Researcher: The target is a bacterial bifunctional deaminase-reductase C-terminal domain-containing protein.

Target sequence: MGQLVVQEFVTADGFAANTNNEFTAYEMLAGGTAEFDRNQLAWLDTVDAMVLGASTYRMFVEFWPTPASEGEIIAPALNALRRFVFSRRLKTAPWGDLPAATIESGDAVEAIRRIKLAVKGTIVLWGSLTLSEAFFAAGEVDAVRLVVMPIAIGAGRGVFPAGGDPTLLSLRSSKTYDAGLVELEYAVGRGRSAG

Starting minibinder: MRITLDLIRRLKRRLEENGGTFDVDFEHEGEEYSVPFRRDDDDDDDDDDDDDDRIYRILMLIFQEINSALKRYDGDPGLQEDFLERLDEALR

Predicted complex (target, then binder):
Amino acid sequence: MGQLVVQEFVTADGFAANTNNEFTAYEMLAGGTAEFDRNQLAWLDTVDAMVLGASTYRMFVEFWPTPASEGEIIAPALNALRRFVFSRRLKTAPWGDLPAATIESGDAVEAIRRIKLAVKGTIVLWGSLTLSEAFFAAGEVDAVRLVVMPIAIGAGRGVFPAGGDPTLLSLRSSKTYDAGLVELEYAVGRGRSAG
Amino acid sequence: MRITLDLIRRLKRRLEENGGTFDVDFEHEGEEYSVPFRRDDDDDDDDDDDDDDRIYRILMLIFQEINSALKRYDGDPGLQEDFLERLDEALR
């Protein structure tokens, strides 16, 4: 059965997006990230599929399968992943000259469960906080891979669902990188009634 | 030198003025370099997006293009600096 990993870049104060639901800390990823990029490439070699929301798909498709991504060492590995786009509106999801993404237009939780049966390795979700919130709430997120950036923005949208019981996490790994990036990977605990 | 929001906005404007194309040509230690920037301005795909989100997406894409170009020169900080200085100068 496939494992769903949510990977998100977050500010040091815990936000993956500002109050307008935008990722505005991209300047923290400018230059000097070569060690992180090499480790990300090594990790992507172990990943079998990616899942994207429609907004993330629209940004990714204009960059990753195009010549503009030639300087990114992860681009061949990212472009080789099986790809699923969650959208009720999109009719097609082209990916440059590569095979199109599969569109999932039904219930997202039912779709991710089916994808986990079809994909035996790691499935990465990038960028869609709304999808990740739904998958967390359904208990479908197996791990979270946070890349902490050296910036605090004071307010915004977190990675985890707001409210409810705490989500318990178990540390799998931590690593510091150039440019002040800190990577934390946590396994997500299953809900239990026992203390 | 850093990739700043001002630099991103200036490149966006130049691409718009030049029909989606702009090249940075420079020399470093006797070798010539040319870095192309291309922006396909296809507005017919954005009817699902909020208008505010489209501007944000374009700025992020231009950032990624500059940063990807910079990464072609990983391991050579002098070359990276000359690229960014020439890009900044060309966009003045």

Modeller: All structures and binding outcomes here are computational estimates, and none has been measured.

Researcher: What does L70→Q do in the binder's second helix?

Modeller: It is predicted to destabilize the complex severely. L70 only grazes target G31, and the mutant has no reliable pose. So light a contact hardly explains the loss, though the helix may need a nonpolar side chain here.

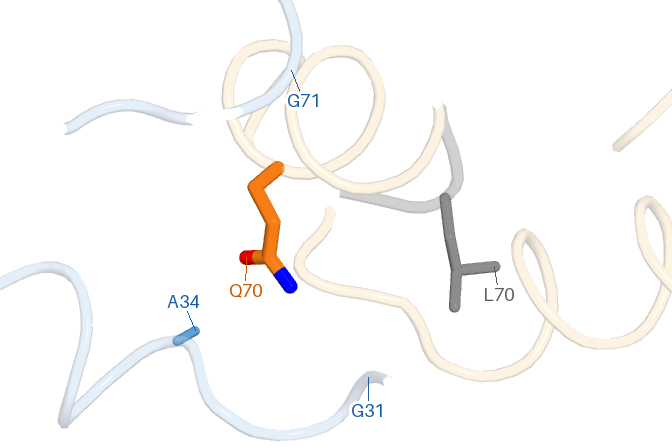
L70→Q is overlaid on the earlier pose near target G31, A34 and G71, with the old side chain gray, the new one orange and target residues blue. Only one of the repeated predictions is pictured each time, with dashes for its possible hydrogen bonds; the description keeps to bonds found in a majority of the models.

Researcher: And Q64→M, in the same helix?

Modeller: The modelled interface improves. Glutamine rests against target F63 alone, whereas methionine also reaches target M59 and W64. A flexible, nonpolar chain probably suits this hydrophobic patch better than a polar amide. This mutant becomes the working design.

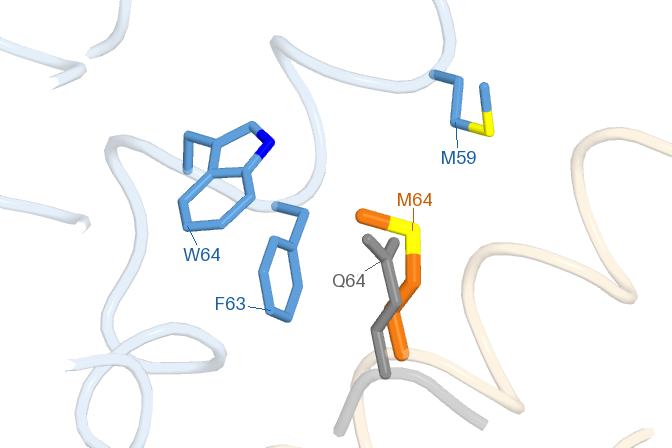
Q64→M is shown with target M59, F63 and W64.

Researcher: What about its neighbour, E65→I?

Modeller: That is predicted to be neutral. Glutamate lies against target F63 and A68, while isoleucine keeps only F63. The acidic group seems dispensable, but a more hydrophobic side chain gains nothing, so E65 stays.

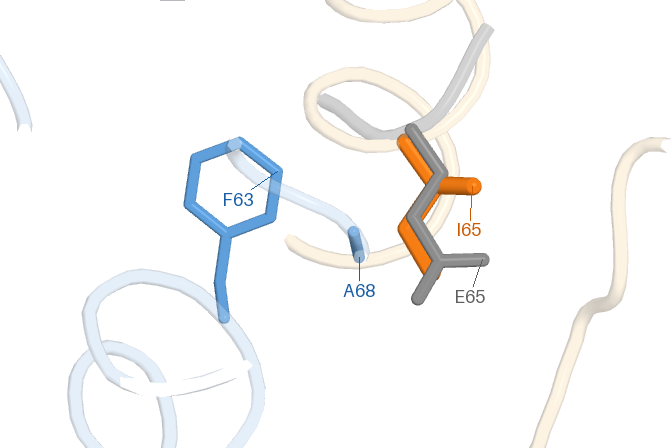
E65→I is shown with target F63 and A68.

Researcher: How does M60→L + D74→L fare?

Modeller: It underperforms the working design in silico. L60 keeps methionine's contacts with target Y26 and M59 and adds F23. In a binder loop, L74 replaces an unfavourable approach to target D37 with packing against A34. Both look helpful locally, so these contacts don't explain the result. The pose also shifts, and neither substitution is kept.

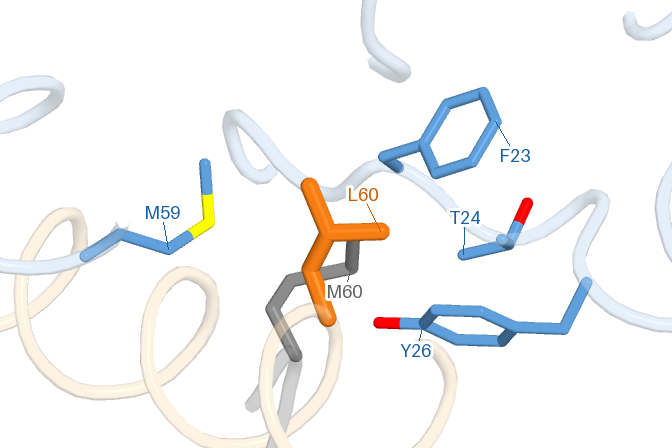
M60→L is shown with target F23, T24, Y26 and M59.

Researcher: What happens with L61→R + S68→G in the second helix?

Modeller: Predicted affinity is much lower. R61 forms a salt bridge with target E62 but gives up leucine's contact with target M59. G68 loses serine's packing on target F63 and its hydrogen bonds to the backbone of target A68 and G71. Glycine also tends to loosen helices, though either substitution could be responsible.

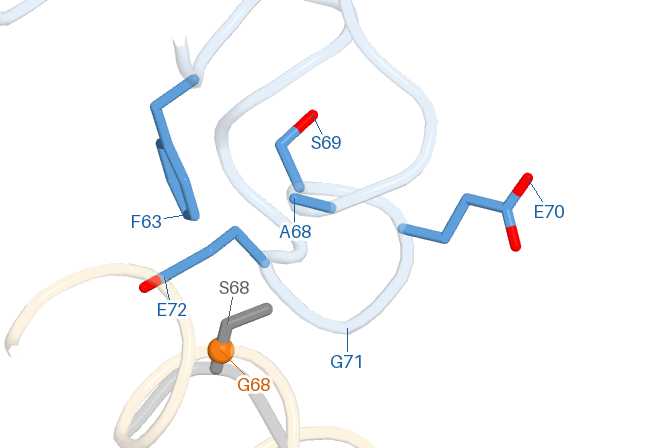
S68→G is shown with target F63 and the loop from A68 to E72.

Researcher: And F63→Q + K71→P in that helix?

Modeller: The pair is predicted to be strongly deleterious. In the working design, binder F63 lightly touches target Y26 and L29, and K71 makes salt bridges with target D37 and E72. The mutant cannot be placed with confidence. Proline removes the charge and may distort the helix, but its effect can't be separated from glutamine's.

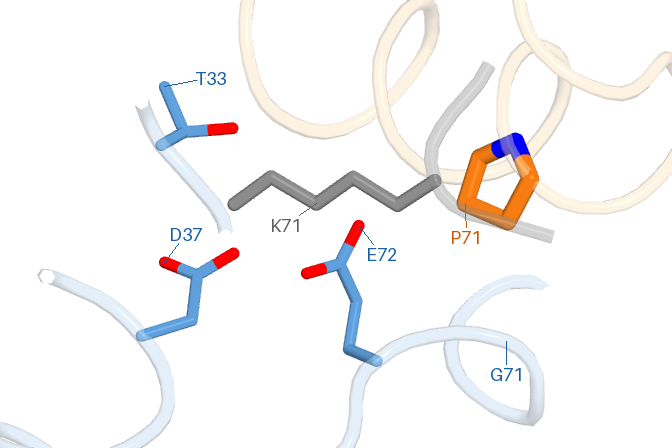
K71→P is shown with target T33, D37, G71 and E72.

Researcher: What about D48→G + D49→E, in the binder's acidic loop?

Modeller: Together they are predicted to stabilize the complex. D48 has a salt bridge with target R89, which glycine merely brushes. D49 pairs with the charge of target R58, whereas E49 just leans against that residue. Losing salt bridges doesn't account for a gain, although glycine might let this crowded run of negative charges relax. Both substitutions join M64 in the working design.

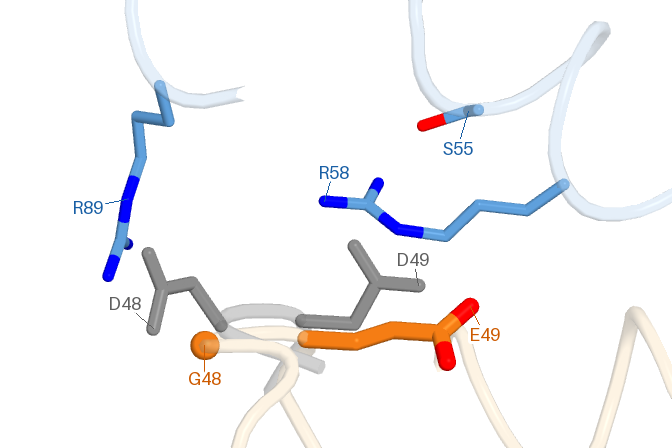
D48→G + D49→E is shown with target S55, R58 and R89.

Researcher: Back in the second helix, what does F63→L + L70→F do?

Modeller: The modelled interface is about as good as before. L63 holds on to target Y26 but loses L29, while F70 sits against target G31, where leucine only skims A30. Both positions seem to allow some nonpolar exchange, unless the effects cancel. The working design is unchanged.

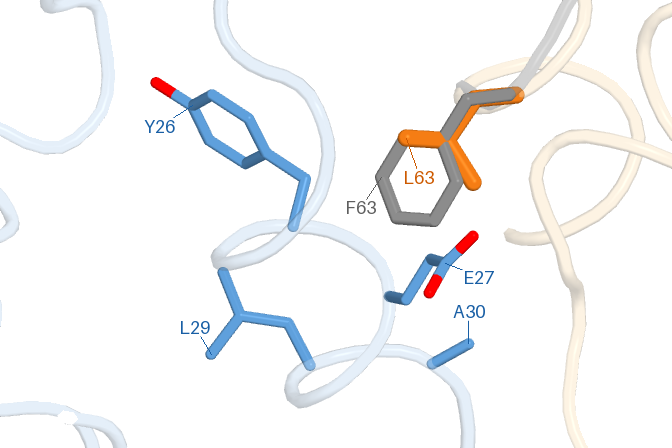
F63→L is shown with target Y26, E27, L29 and A30.

Researcher: How about Y56→E + K71→Q, also in that helix?

Modeller: This mutant underperforms by a wide margin in silico. Y56 packs against target M59, whereas E56 brings a negative charge up to target E22. Q71 can hydrogen-bond to target D37, but lysine's salt bridges with D37 and E72 are gone. Both changes plausibly make a poorer match for an acidic surface.

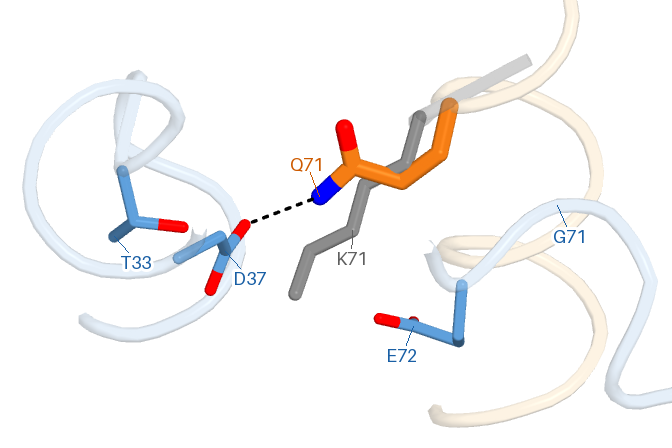
K71→Q is shown with target T33, D37, G71 and E72.

Researcher: What comes of R57→L + S68→A?

Modeller: The modelled interface deteriorates sharply. L57 touches target S55 and M59 but lacks arginine's salt bridge with target E62 and its packing on R58. Binder A68 still meets target F63, yet has no hydroxyl to bond with the target's loop backbone. Alanine favours helices, so lost polar contacts at either position are a likelier cause than a weakened helix.

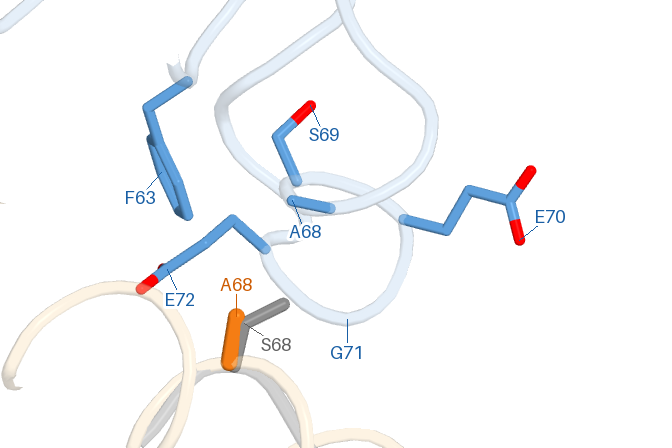
S68→A is shown with target F63 and the loop from A68 to E72.

Researcher: And I3→F, in the binder's opening loop, as part of I3→F + F63→M?

Modeller: Predicted affinity is far lower. Position 3 moves from target A30 to M28 and L29, and position 63 from target Y26 and L29 to A25 and M28. The pose shifts, and binder M60 loses target Y26. Both new residues are hydrophobic, which suggests that shape matters along this edge too.

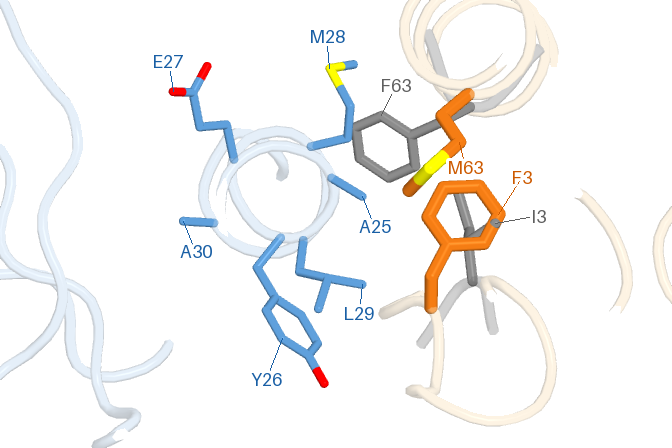
I3→F + F63→M is shown with the target stretch from A25 to A30.

Researcher: What does Y56→D + K71→E give?

Modeller: It is predicted to destabilize the complex greatly. D56 gives up tyrosine's contact with target M59 and scarcely reaches E22 and F23. E71 hydrogen-bonds to target T33, but puts a negative charge beside target D37, where lysine makes a salt bridge. The pose moves, and repulsion is a plausible contributor.

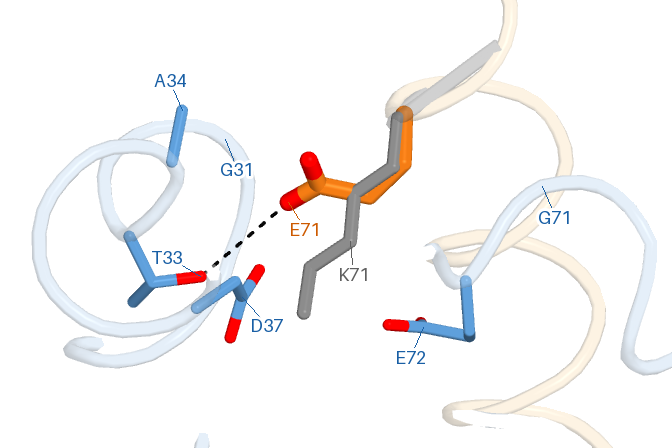
K71→E is shown with target G31, T33, A34, D37, G71 and E72.

Researcher: How does R57→I + M64→F compare?

Modeller: It is predicted to be highly deleterious. I57 keeps only target M59, losing R58 and the salt bridge with E62. F64 contacts target M59 and F63 but misses W64, perhaps because a rigid ring cannot follow methionine's path. Either loss could dominate.

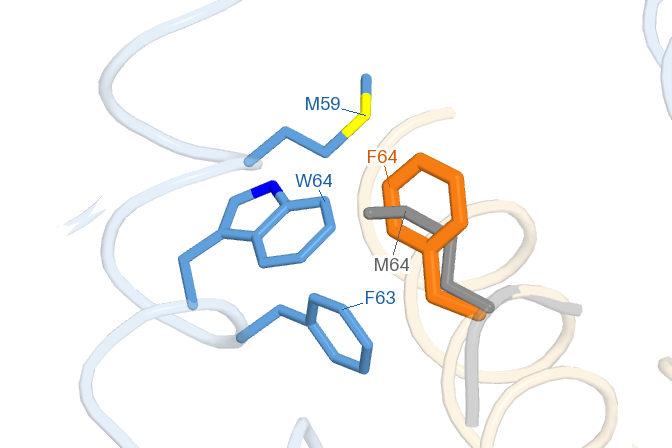
M64→F is shown with target M59, F63 and W64.

Researcher: And R57→N + M60→F?

Modeller: Predicted affinity is lower. N57 hydrogen-bonds to target S55 and still touches M59, but no longer pairs with E62. F60 leaves target Y26 and M59 for F9 and F23 as the pose shifts. Each mutant lacking R57 loses that salt bridge and underperforms, which suggests it matters, though each carries a second substitution.

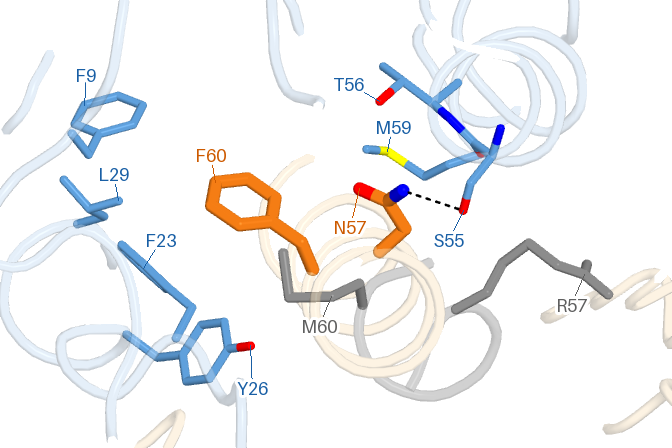
R57→N + M60→F is shown with target F9, F23, Y26, S55 and M59.

Researcher: What about I55→M + E65→P, both in the second helix?

Modeller: The modelled interface deteriorates badly. I55 has no lasting target contact, while M55, in a shifted pose, meets target A16, E22 and L129 and makes backbone hydrogen bonds with N21 and F23. P65 keeps target F63 but loses A68, as does the tolerated isoleucine. Proline may therefore be straining the helix, though M55 could also be drawing the binder out of place.

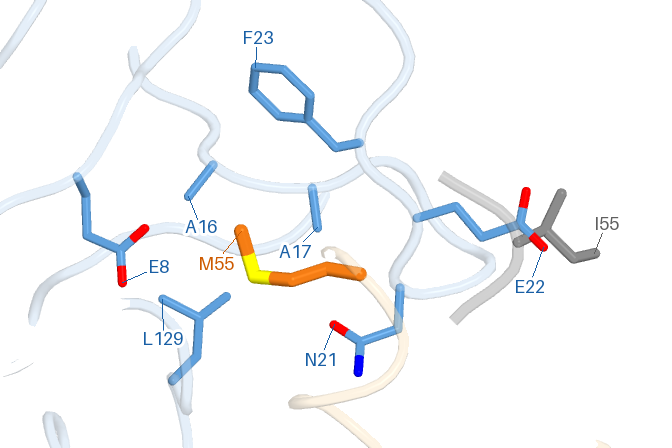
I55→M is shown near target A16, N21, E22, F23 and L129, with the old binder overlaid on the new pose.

Researcher: What does D47→A + F63→Y do, across the acidic loop and second helix?

Modeller: Predicted affinity is essentially unchanged. A47 loses aspartate's salt bridge and backbone hydrogen bond with target R58, and just grazes R89. Y63 retains the ring's contacts with target Y26 and L29 and adds a hydrogen bond to the L29 backbone. The loss and gain may cancel, or both may be minor. Neither substitution is carried forward.

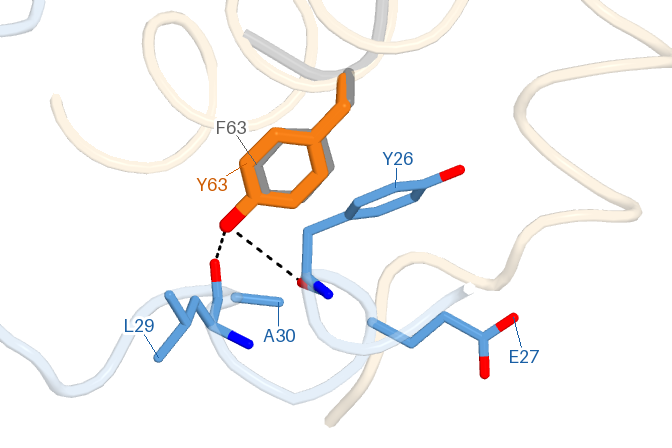
F63→Y is shown with target Y26, E27, L29 and A30.

Researcher: And D53→E, early in the second helix?

Modeller: The change is predicted to be neutral. D53 has no persistent target contact, and the longer glutamate only just reaches target S55. With the same charge at the rim of the interface, little seems to change, and D53 stays.

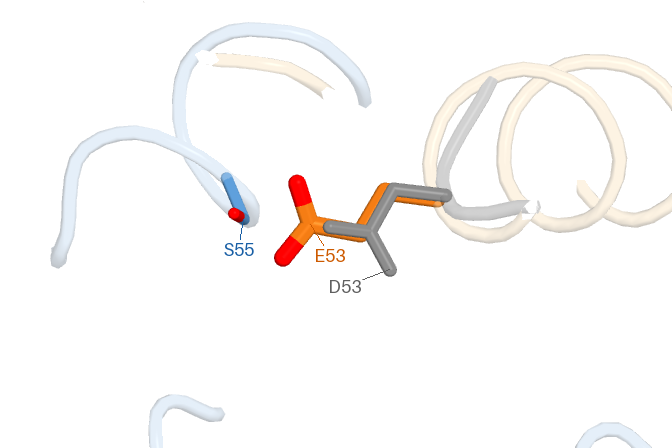
D53→E is shown with target S55.

Researcher: What about R9→H + D52→E, in the first and second helices respectively?

Modeller: It performs on a par with the working design in silico. Neither arginine nor histidine at position 9 engages the target steadily. Nor does D52, and E52 only brushes target N20 and N21. Both positions appear peripheral, and the pair is not kept.

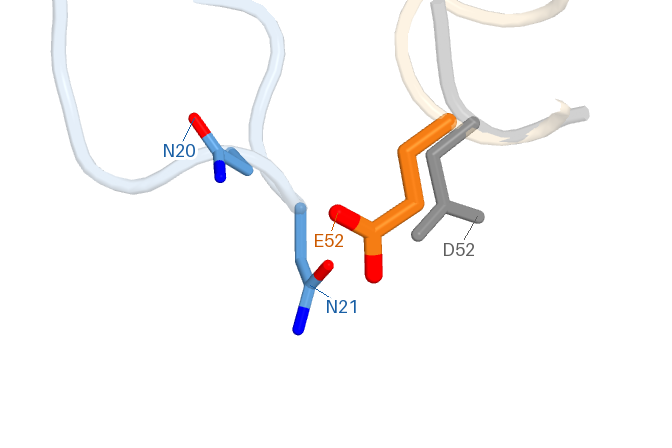
D52→E is shown with target N20 and N21.

Researcher: Which design is best overall?

Modeller: The one carrying D48→G + D49→E + Q64→M. It far outperforms the starting design in silico, and its interface is predicted with confidence.

Final sequence: MRITLDLIRRLKRRLEENGGTFDVDFEHEGEEYSVPFRRDDDDDDDDGEDDDDRIYRILMLIFMEINSALKRYDGDPGLQEDFLERLDEALR

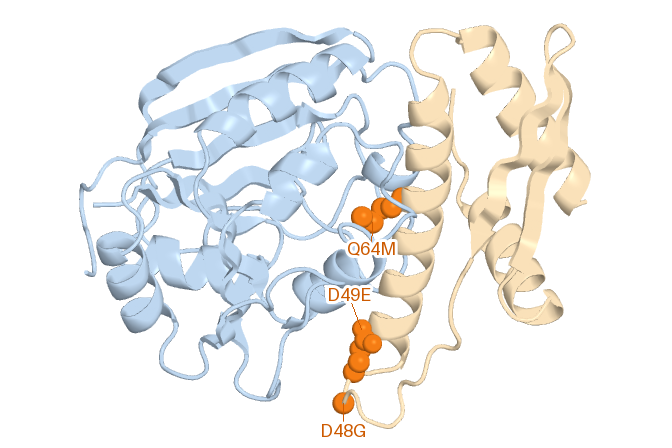
The final complex is shown with the target pale blue, the binder pale orange and the side chains that differ from the start as orange spheres.

Researcher: What does this target want from a binder?

Modeller: The predictions favor an intact second helix with a nonpolar face over target Y26, M59, F63 and W64. The clearest preference is for flexible methionine at binder position 64, supported by Y56, M60 and L61. Binder I3 and F63 cover the edge around target L29 and A30, with leucine or tyrosine tolerated at 63 in the pairs tried. Binder position 70 appears to need a nonpolar residue.

Around that core, the predictions favor positive charges at binder R57, facing target E62, and K71, facing target D37 and E72. They also favor a small hydroxyl at binder S68 for the target's loop backbone. These preferences rest on paired substitutions, so they are less certain. In the binder's acidic loop, G48 with E49 is favored despite the lost salt bridges.

The predictions argue against proline or glycine in the binding helix, acidic residues at binder positions 56 and 71, and trading its polar contacts for hydrophobic bulk.